How does a small helical protein hold on to a surface that is partly oily and partly polar? At our site on an archaeal cytidylate kinase, a helix displays hydrophobic side chains among charged ones, next to a strand and its flanking loops. A binder has to cover the hydrocarbon while compensating any polar group it takes away from water.

Here is the target: MIKVCISGFTSSGKTTAADLVSQKLGIAHIHKSYKEYVENELEVAKFTDNASDEFVKAFDEEIKKQAAASGSCVLSTWLAPWFVEDATLRVWLYADIKIRSARWAKTYNIDLSEAEKLVLEKDQSEIKSIKRIYGIDLNDRSIFDMVINTGKIPPQECAEIICLAAKASEK

And here is the starting minibinder: QSEEEKRLFKILLKYLFGYLVEQLDGKNSLKIYIKILKYLLKNGPPEYREEIRKELEIVEKLAR

Modelled complex:
């Protein structure tokens, strides 16, 4: 059984990597985002800042429930690494802020300086919310098996490295 | 097995032996790298077996 948790800051490439891992291993991809609850995805940080503790906990409990009900799976959510206790592999995806901002700017068709502000706001909102509700420090990478720089490693190779590490770690 | 798998494996070795190790964080990086090399020694293409063995020897000395 393989359970892979892929996390990272905004536009680090975690959804893309998880999709590719899902395809390569033939396993379910579990993904949820607060973007599903906002009309303007550019304002998701305000949603995060204002979400009740009850909402956030229910959102995360649904992710845990889906992970437990799936056999082998890959998760691309921020907190799966902390909540999926039987994870085979925990991966953090890193990319420089300039790279993540360029990805965001392209996705939402906005200029780079505006994208950088929004990416930083979204990351800060998640950091504050998660620290407040769970006491988790998103800057503490100690639980992760690997950190991959997606600014330097292309998506297909990133996914192949993750698949290989997952297979090598399977009991 | 397939030519596609061999091509991806060659690219993977390039990243593992040079760049990825430099980008992996701390103790956990060494642990997972050793696991990957052992897996590849057993399950990877035979033509890379000696190269993998040499790398594993170096990395295990670093991990003690």
């Amino acid at each position: 059984m393989i359970k892979v948790c892929i996390s990272g800051f905004t536009s680090s490439g975690k959804t893309t990597a998880a999709d590719l891992v899902s395809q390569k291993l033939g396993i379910a991809h579990i993904h949820k985002s607060y973007k599903e609850y906002v009309e303007n995805e550019l304002e998701v940080a305000k949603f995060t800042d204002n979400a009740s503790d009850e909402f956030v906990k229910a959102f995360d409990e649904e992710i845990k429930k889906q992970a437990a009900a799936s056999g082998s799976c890959v998760l691309s959510t921020w907190l799966a690494p902390w909540f999926v206790e039987d994870a085979t592999l925990r991966v953090w995806l890193y990319a420089d802020i300039k790279i993540r901002s360029a990805r965001w700017a392209k996705t939402y068709n906005i200029d780079l300086s505006e994208a950088e502000k929004l990416v930083l706001e979204k990351d800060q909102s998640e950091i504050k919310s998660i620290k407040r509700i769970y006491g988790i420090d998103l800057n503490d990478r100690s639980i992760f098996d690997m950190v991959i720089n997606t600014g330097k490693i292309p998506p297909q190779e990133c996914a192949e490295i993750i698949c290989l590490a997952a297979k090598a770690s399977e009991k | 097995q397939s030519e596609e798998e061999k091509r991806l494996f060659k690219i993977l070795l390039k990243y593992l032996f040079g760049y990825l190790v430099e980008q992996l964080d701390g103790k956990n990086s060494l642990k997972i790298y050793i696991k990957i090399l052992k897996y590849l020694l057993k399950n990877g293409p035979p033509e890379y077996r000696e190269e993998i063995r040499k790398e594993l020897e170096i990395v295990e000395k670093l991990a003690r």

The structures are all computed, and every effect on binding is judged from those models rather than measured. The binder has 64 residues, so any higher number belongs to the target.

At the outset, the binder's first helix lies against the target's Ile153, Glu157 and Ile161, and its second covers Leu164, Ala165 and Ala168. We compare each variant with the reference, meaning the best design so far.

We begin with Tyr19→Gln, which is predicted to be harmless. The tyrosine rests on Ile153, whereas glutamine forms a hydrogen bond to the backbone of Val147. One interaction seems to pay for the other, and we keep the starting design.

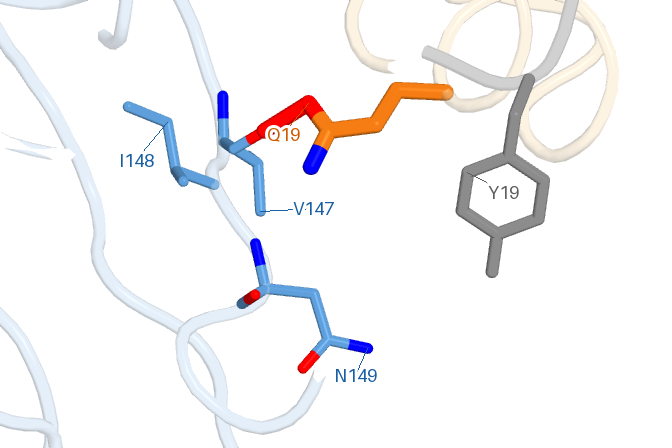
Tyr19→Gln near target Val147, Ile148 and Asn149, with the old binder laid onto the new pose; in the close-ups, old side chains are gray, new ones orange and target residues blue. In every panel, a dashed line is a polar contact in that particular model; the text goes by what most predictions agree on, which may be fewer bonds.

Ile36→Met, in the second helix, is predicted to be helpful. Both side chains touch Leu164 and Ala165, but unbranched, flexible methionine may settle against them more easily. Elsewhere, binder Arg7 and Leu8 engage Glu160, although Glu4 comes near that like charge and Leu12 and Leu24 lose some packing. This becomes the reference.

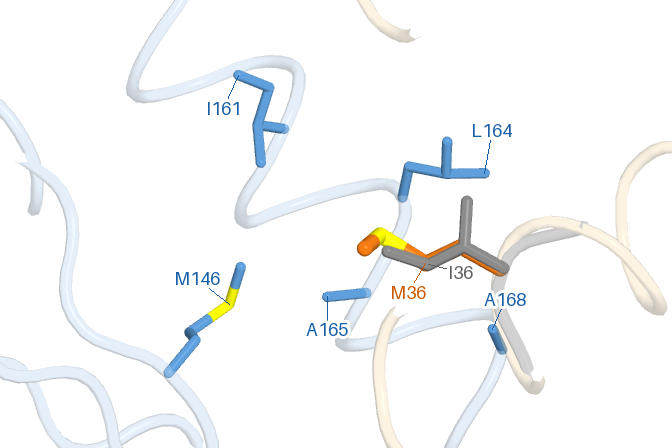
Ile36→Met with target Met146, Ile161, Leu164, Ala165 and Ala168.

Next comes Ile11→Leu/Asp25→Val, a pair predicted to be harmful. Leucine keeps the contacts with Glu157 and Ile161 and adds Glu160, while the valine, in the binder's loop, only grazes Arg141 and Val147. These contacts do not explain the decline, and the reference stands.

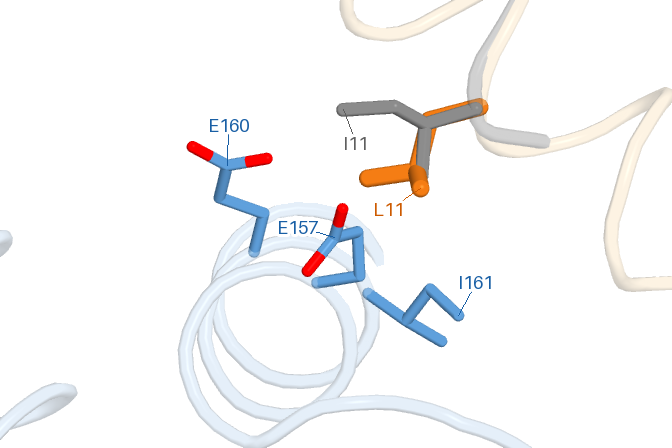
Ile11→Leu with target Glu157, Glu160 and Ile161.

For Leu12→Phe/Leu16→Asn/Tyr39→Phe, the prediction is a harmful effect. Both phenylalanines retain their predecessors' partners, and position 16 loses only a glancing touch on Ile161. A polar asparagine may disturb the binder's own hydrophobic packing, but we cannot separate the three substitutions, and none is kept.

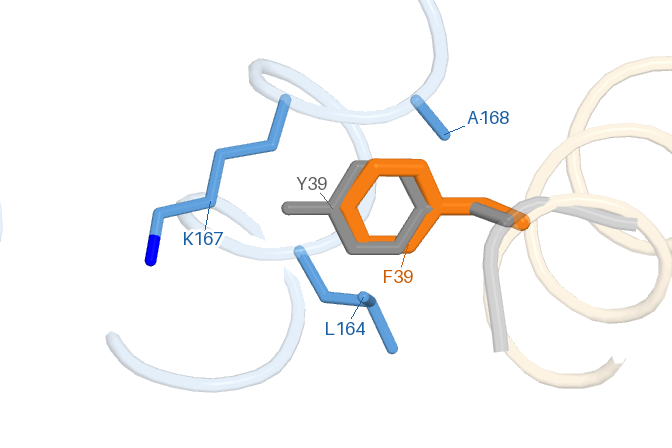
Tyr39→Phe with target Leu164, Lys167 and Ala168.

Ile11→Leu/Tyr19→Gln/Ile32→Thr/Tyr33→Phe is predicted to be helpful. Threonine gives up isoleucine's packing on Leu89 and Ala165, stays on Met146, and hydrogen-bonds to the backbone of Asp145. Gln19 preserves the bond to the Val147 backbone that Tyr19 makes in this reference, Leu11 keeps the same neighbours, and Phe33 stays off the target.

Meanwhile, binder Tyr15 leaves Glu157 for Met146 and Val147, adding its own backbone hydrogen bond. Satisfying the strand's polar groups plausibly contributes, though the credit belongs to the set. All four are carried forward.

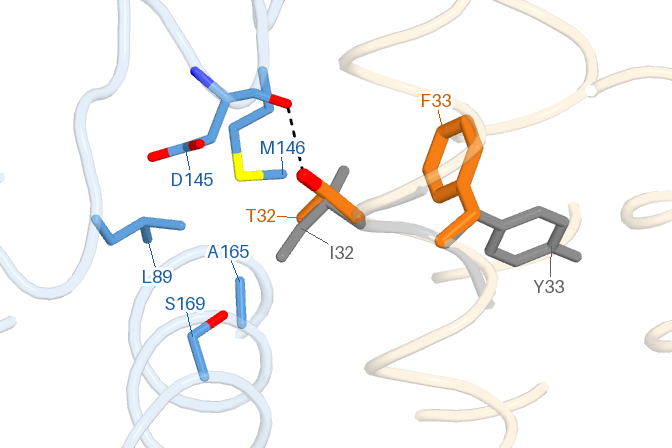
Ile32→Thr/Tyr33→Phe with target Leu89, Asp145, Met146, Ala165 and Ser169.

With Glu22→Ile/Tyr39→Arg, the predicted effect is severely harmful, and the model can no longer place the binder reliably. Isoleucine cannot reproduce glutamate's hydrogen bond to Asn149 or its salt bridge to Lys152. Arginine puts a positive charge where a ring covered Leu164, Ala168 and the likewise positive Lys167. Either could be responsible, and we discard both.

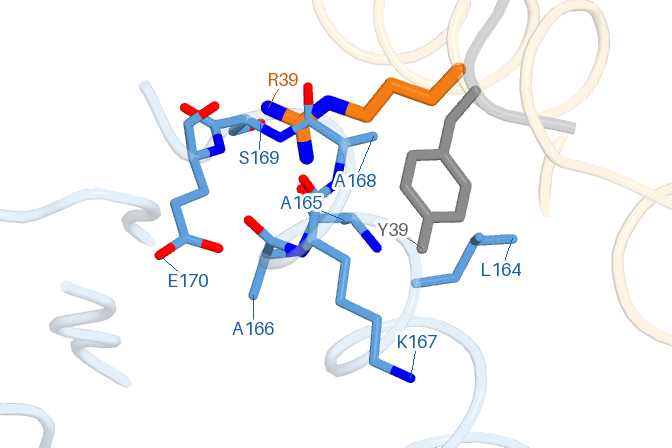
Tyr39→Arg, laid onto the earlier design's pose, with target Leu164 through Glu170.

Glu4→Tyr/Asp25→Val/Ser29→Gln is predicted to be helpful. Where serine only skims the target, the longer glutamine reaches the Phe144 backbone, a hydrogen bond that binder Asn28 now gives up. Tyr4 has no lasting contact, and Val25 loses aspartate's touch on Val147. Elsewhere, Glu22 gains a bond to Tyr94 and Lys35 meets Ser169.

We adopt all three. Both Leu11 and Val25 are now in the reference, so their poor showing as a pair appears to depend on context.

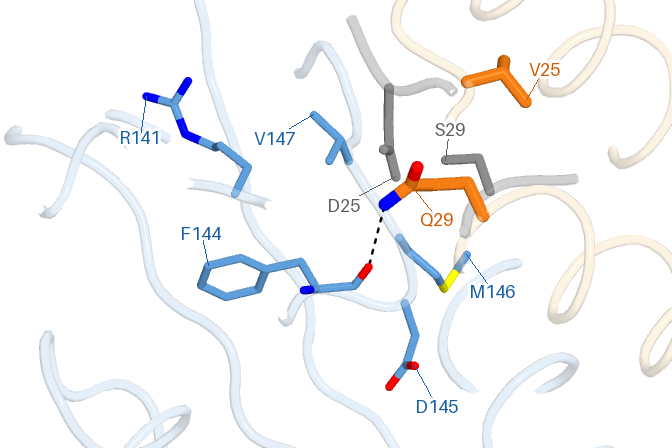
Ser29→Gln/Asp25→Val with target Arg141 and Phe144 through Val147.

The variant Leu11→Val/Glu22→Leu/Thr32→Asp/Lys35→Ile is predicted to be very harmful, leaving no trustworthy docked structure. Valine shortens the side chain facing Ile161, Glu22 again loses its polar head, and isoleucine replaces the lysine beside Ser169. Aspartate also brings negative charge next to Asp145. With so many suspects we can blame none individually, and the reference is unchanged.

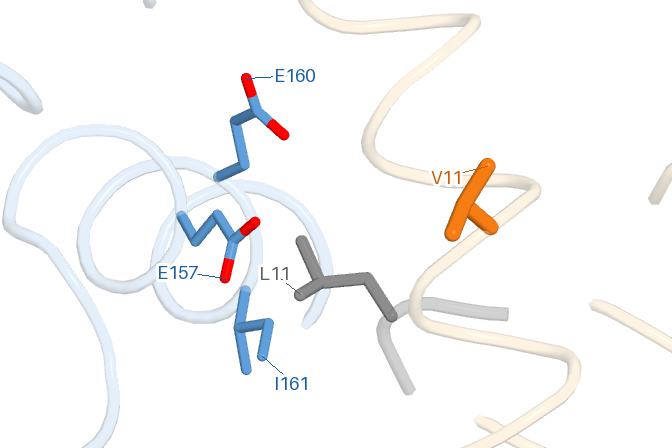
Leu11→Val, laid onto the earlier design's pose, with target Glu157, Glu160 and Ile161.

Leu8→Phe/Tyr15→Ile/Met36→Phe is predicted to be strongly harmful, and the binding geometry becomes uncertain. In the reference, Tyr15 spans Met146, Ile148, Ile153 and Ile161 while bonding to the Val147 backbone; isoleucine has neither that reach nor the hydroxyl. Rigid rings might also crowd Glu160 at position 8, or Leu164 and Ala165 at position 36. We keep none of them.

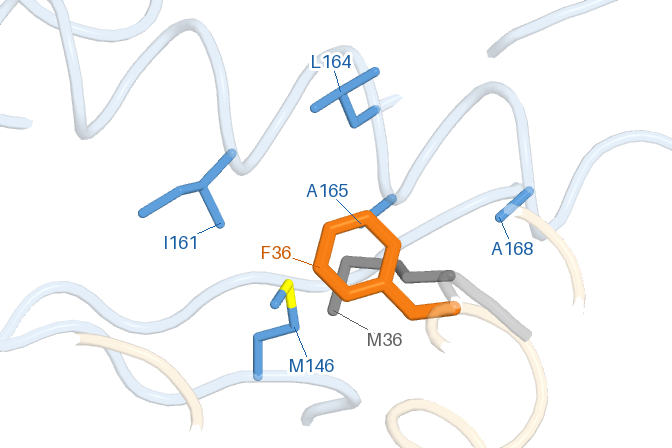
Met36→Phe with target Met146, Ile161, Leu164, Ala165 and Ala168.

Phe9→Tyr should be harmless, according to the prediction. Neither ring in this first-helix position holds on to the target, so the added hydroxyl has no partner there. Phenylalanine stays.

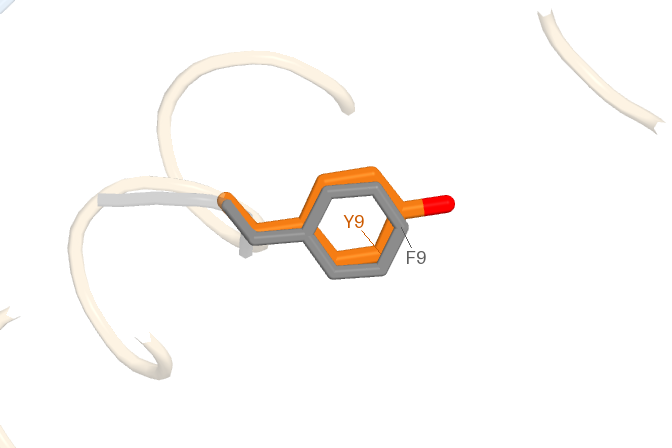
Phe9→Tyr, with no target residue close enough to draw.

Arg7→Tyr/Gln29→Lys/Asn43→Gln/Pro45→Ala is predicted to be harmful by a wide margin. Tyr7 leans on Glu160 but cannot form arginine's salt bridge. Lys29 loses the Phe144 backbone bond and merely brushes the target, including the like-charged Arg141. Positions 43 and 45 remain outside the interface.

Binder Tyr4 picks up a hydrogen bond to Glu160, but Glu22 and Leu24 let go of Tyr94, and Asn28 of Ser142. The lost polar pairings probably outweigh the gain, and we set this variant aside.

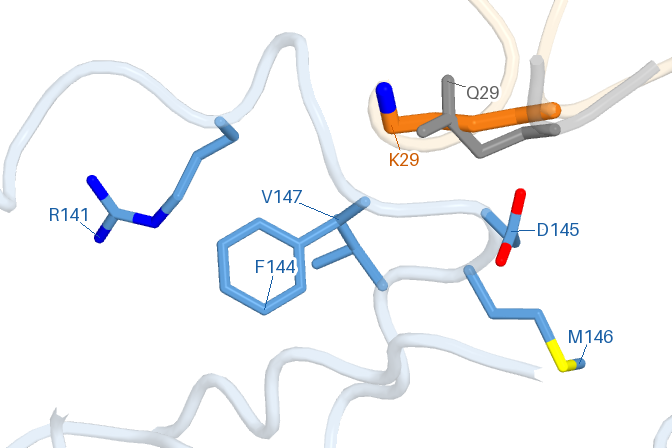
Gln29→Lys with target Arg141 and Phe144 through Val147.

In the third helix, Val59→Thr is predicted to be harmless. The two side chains have similar shapes and neither engages the target. We retain valine.

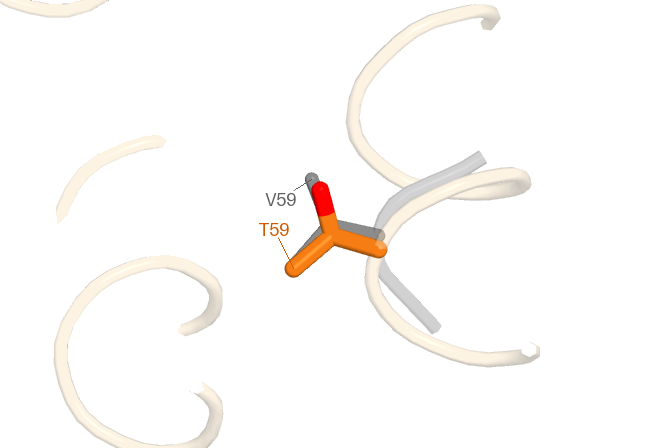
Val59→Thr, with no target residue within drawing range.

At the binder's amino terminus, Gln1→Gly has a neutral predicted effect. Glycine removes a side chain that had no stable target contact to lose, and the reference stays as it is.

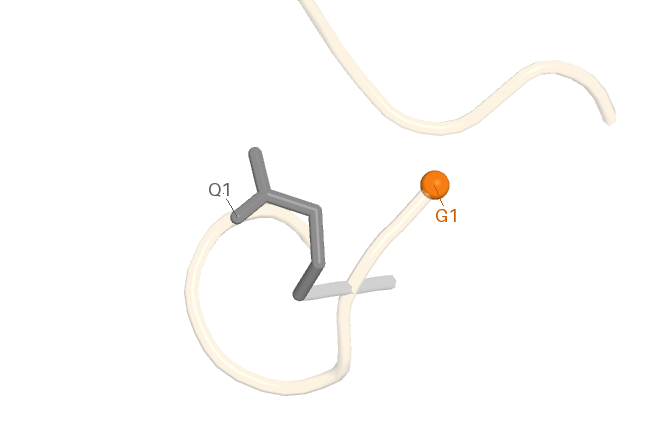
Gln1→Gly, with the old binder laid onto the new pose and no target residue near enough to show.

Leu24→Gln/Glu60→Lys is predicted to be helpful. Yet the loop residue stops packing on Tyr94, position 60 is away from the target before and after, and Gln29 loses its bond to Phe144. The contacts offer no explanation for this gain, but both substitutions enter the reference.

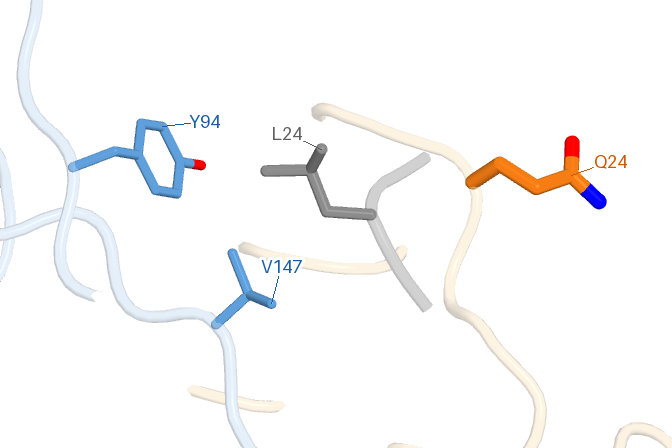
Leu24→Gln with target Tyr94 and Val147.

For Gln29→Trp/Thr32→Lys, we get a severely harmful prediction, with no dependable arrangement of the two proteins. Gln29 has been lying against Val147, and Thr32 against Asp145, bonded to its backbone. Lysine might seem a natural partner for aspartate, but both replacements are larger and may not fit this close to the target's main chain. Neither is retained.

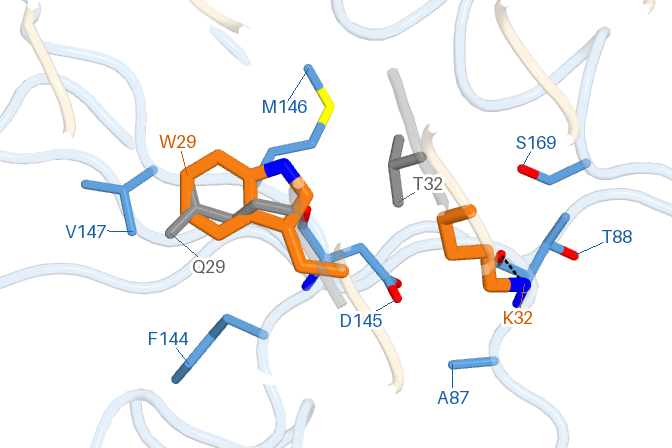
Thr32→Lys/Gln29→Trp with target Phe144 through Val147, Ala87, Thr88 and Ser169.

Leu12→Met/Glu22→Asp/Gln29→Asp is predicted to be harmful. Asp22 keeps the salt bridge to Lys152 but, one carbon shorter, loses the hydrogen bonds to Tyr94 and Asn149. Met12 sits more firmly on Leu164, and Asp29 touches Met146 and bonds to the Val147 backbone, while Met36 loses Met146. Charge alone may be insufficient at position 22, though it is not tested in isolation. The reference holds.

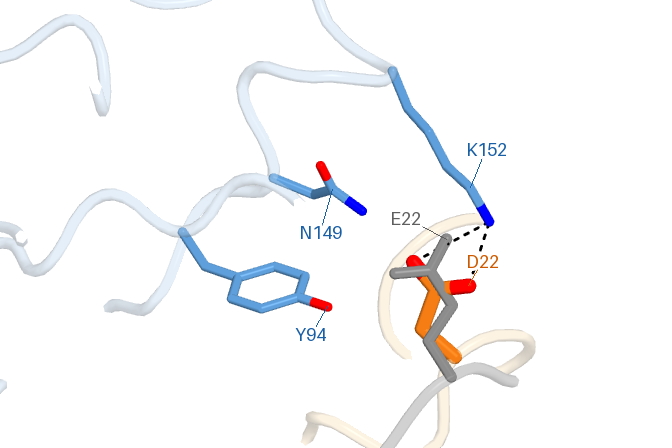
Glu22→Asp with target Tyr94, Asn149 and Lys152.

Asn43→Gln, on its own, is predicted to be harmless. Neither amide in this second-helix position engages the target, which suggests it was a bystander in the earlier combination. We keep asparagine.

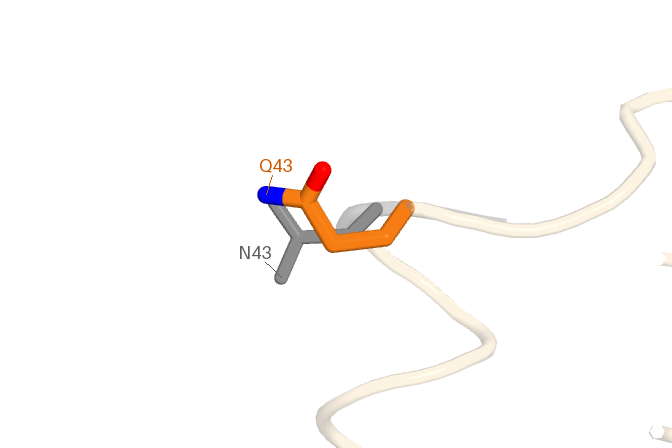
Asn43→Gln, with no target residue close enough to appear.

The reversal Gln29→Ser is predicted to be harmful. Glutamine's packing on Val147 gives way to faint contact with Asp145 through Val147, and binder Thr32 shifts its packing from Asp145 to Met146. This single substitution shows that glutamine is preferred here, probably for its reach and fit, since the reference already lacks the Phe144 bond. Gln29 stays.

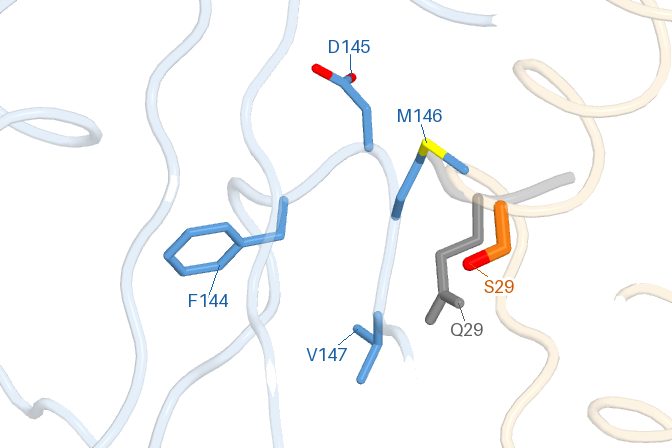
Gln29→Ser with target Phe144, Asp145, Met146 and Val147.

Glu5→Leu/Gly18→Ile is predicted to be helpful. Position 5 remains clear of the target, but where glycine offered nothing, isoleucine now packs against Ile153 and Lys152, whose long side chain is largely hydrocarbon. Binder Gln24 also meets Tyr94, and Gln29 meets Met146. The new packing is the likeliest reason, although either substitution could also steady the first helix. We keep both.

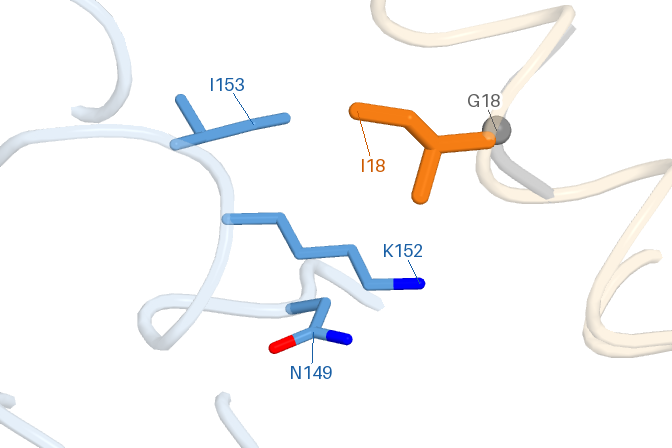
Gly18→Ile with target Asn149, Lys152 and Ile153.

That gives us the best design of the series, with a confidently modelled interface and predicted binding far better than at the start: QSEYLKRLFKLLLKYLFIQLVEQQVGKNQLKTFIKMLKYLLKNGPPEYREEIRKELEIVKKLAR

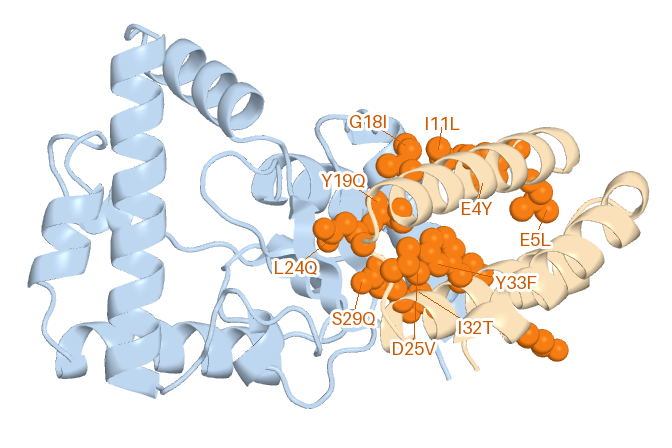
The whole final complex, with the target pale blue, the binder pale orange, and side chains that differ from the start as orange spheres.

So what does this target want? Along its helix, the predictions favor hydrophobic cover: binder Leu11 on Ile161, and Leu8, Met36, Tyr39 and Leu40 around Leu164, with methionine preferred to isoleucine at 36. Tyr15 links that surface to the strand, combining broad packing with a hydrogen bond, and Ile18 extends the cover to Ile153.

Along the strand and the loop before it, they favor neutral polar side chains that fit closely: Gln19 and Thr32 bonding to the backbones of Val147 and Asp145, Asn28 to that of Ser142, and Gln29 lying over Met146 and Val147. At the rim, the model pairs Lys14 with Glu157, and full-length Glu22 with Tyr94, Asn149 and Lys152.

The predictions argue against shrinking Gln29 to serine. More tentatively, because these changes come in combinations, they discourage a shorter or nonpolar residue at 22, charge or extra bulk at 29 and 32, loss of the ring at 15 or 39, and a rigid ring at 36. The small changes tried at positions 1, 9, 43 and 59, off the interface, make little predicted difference.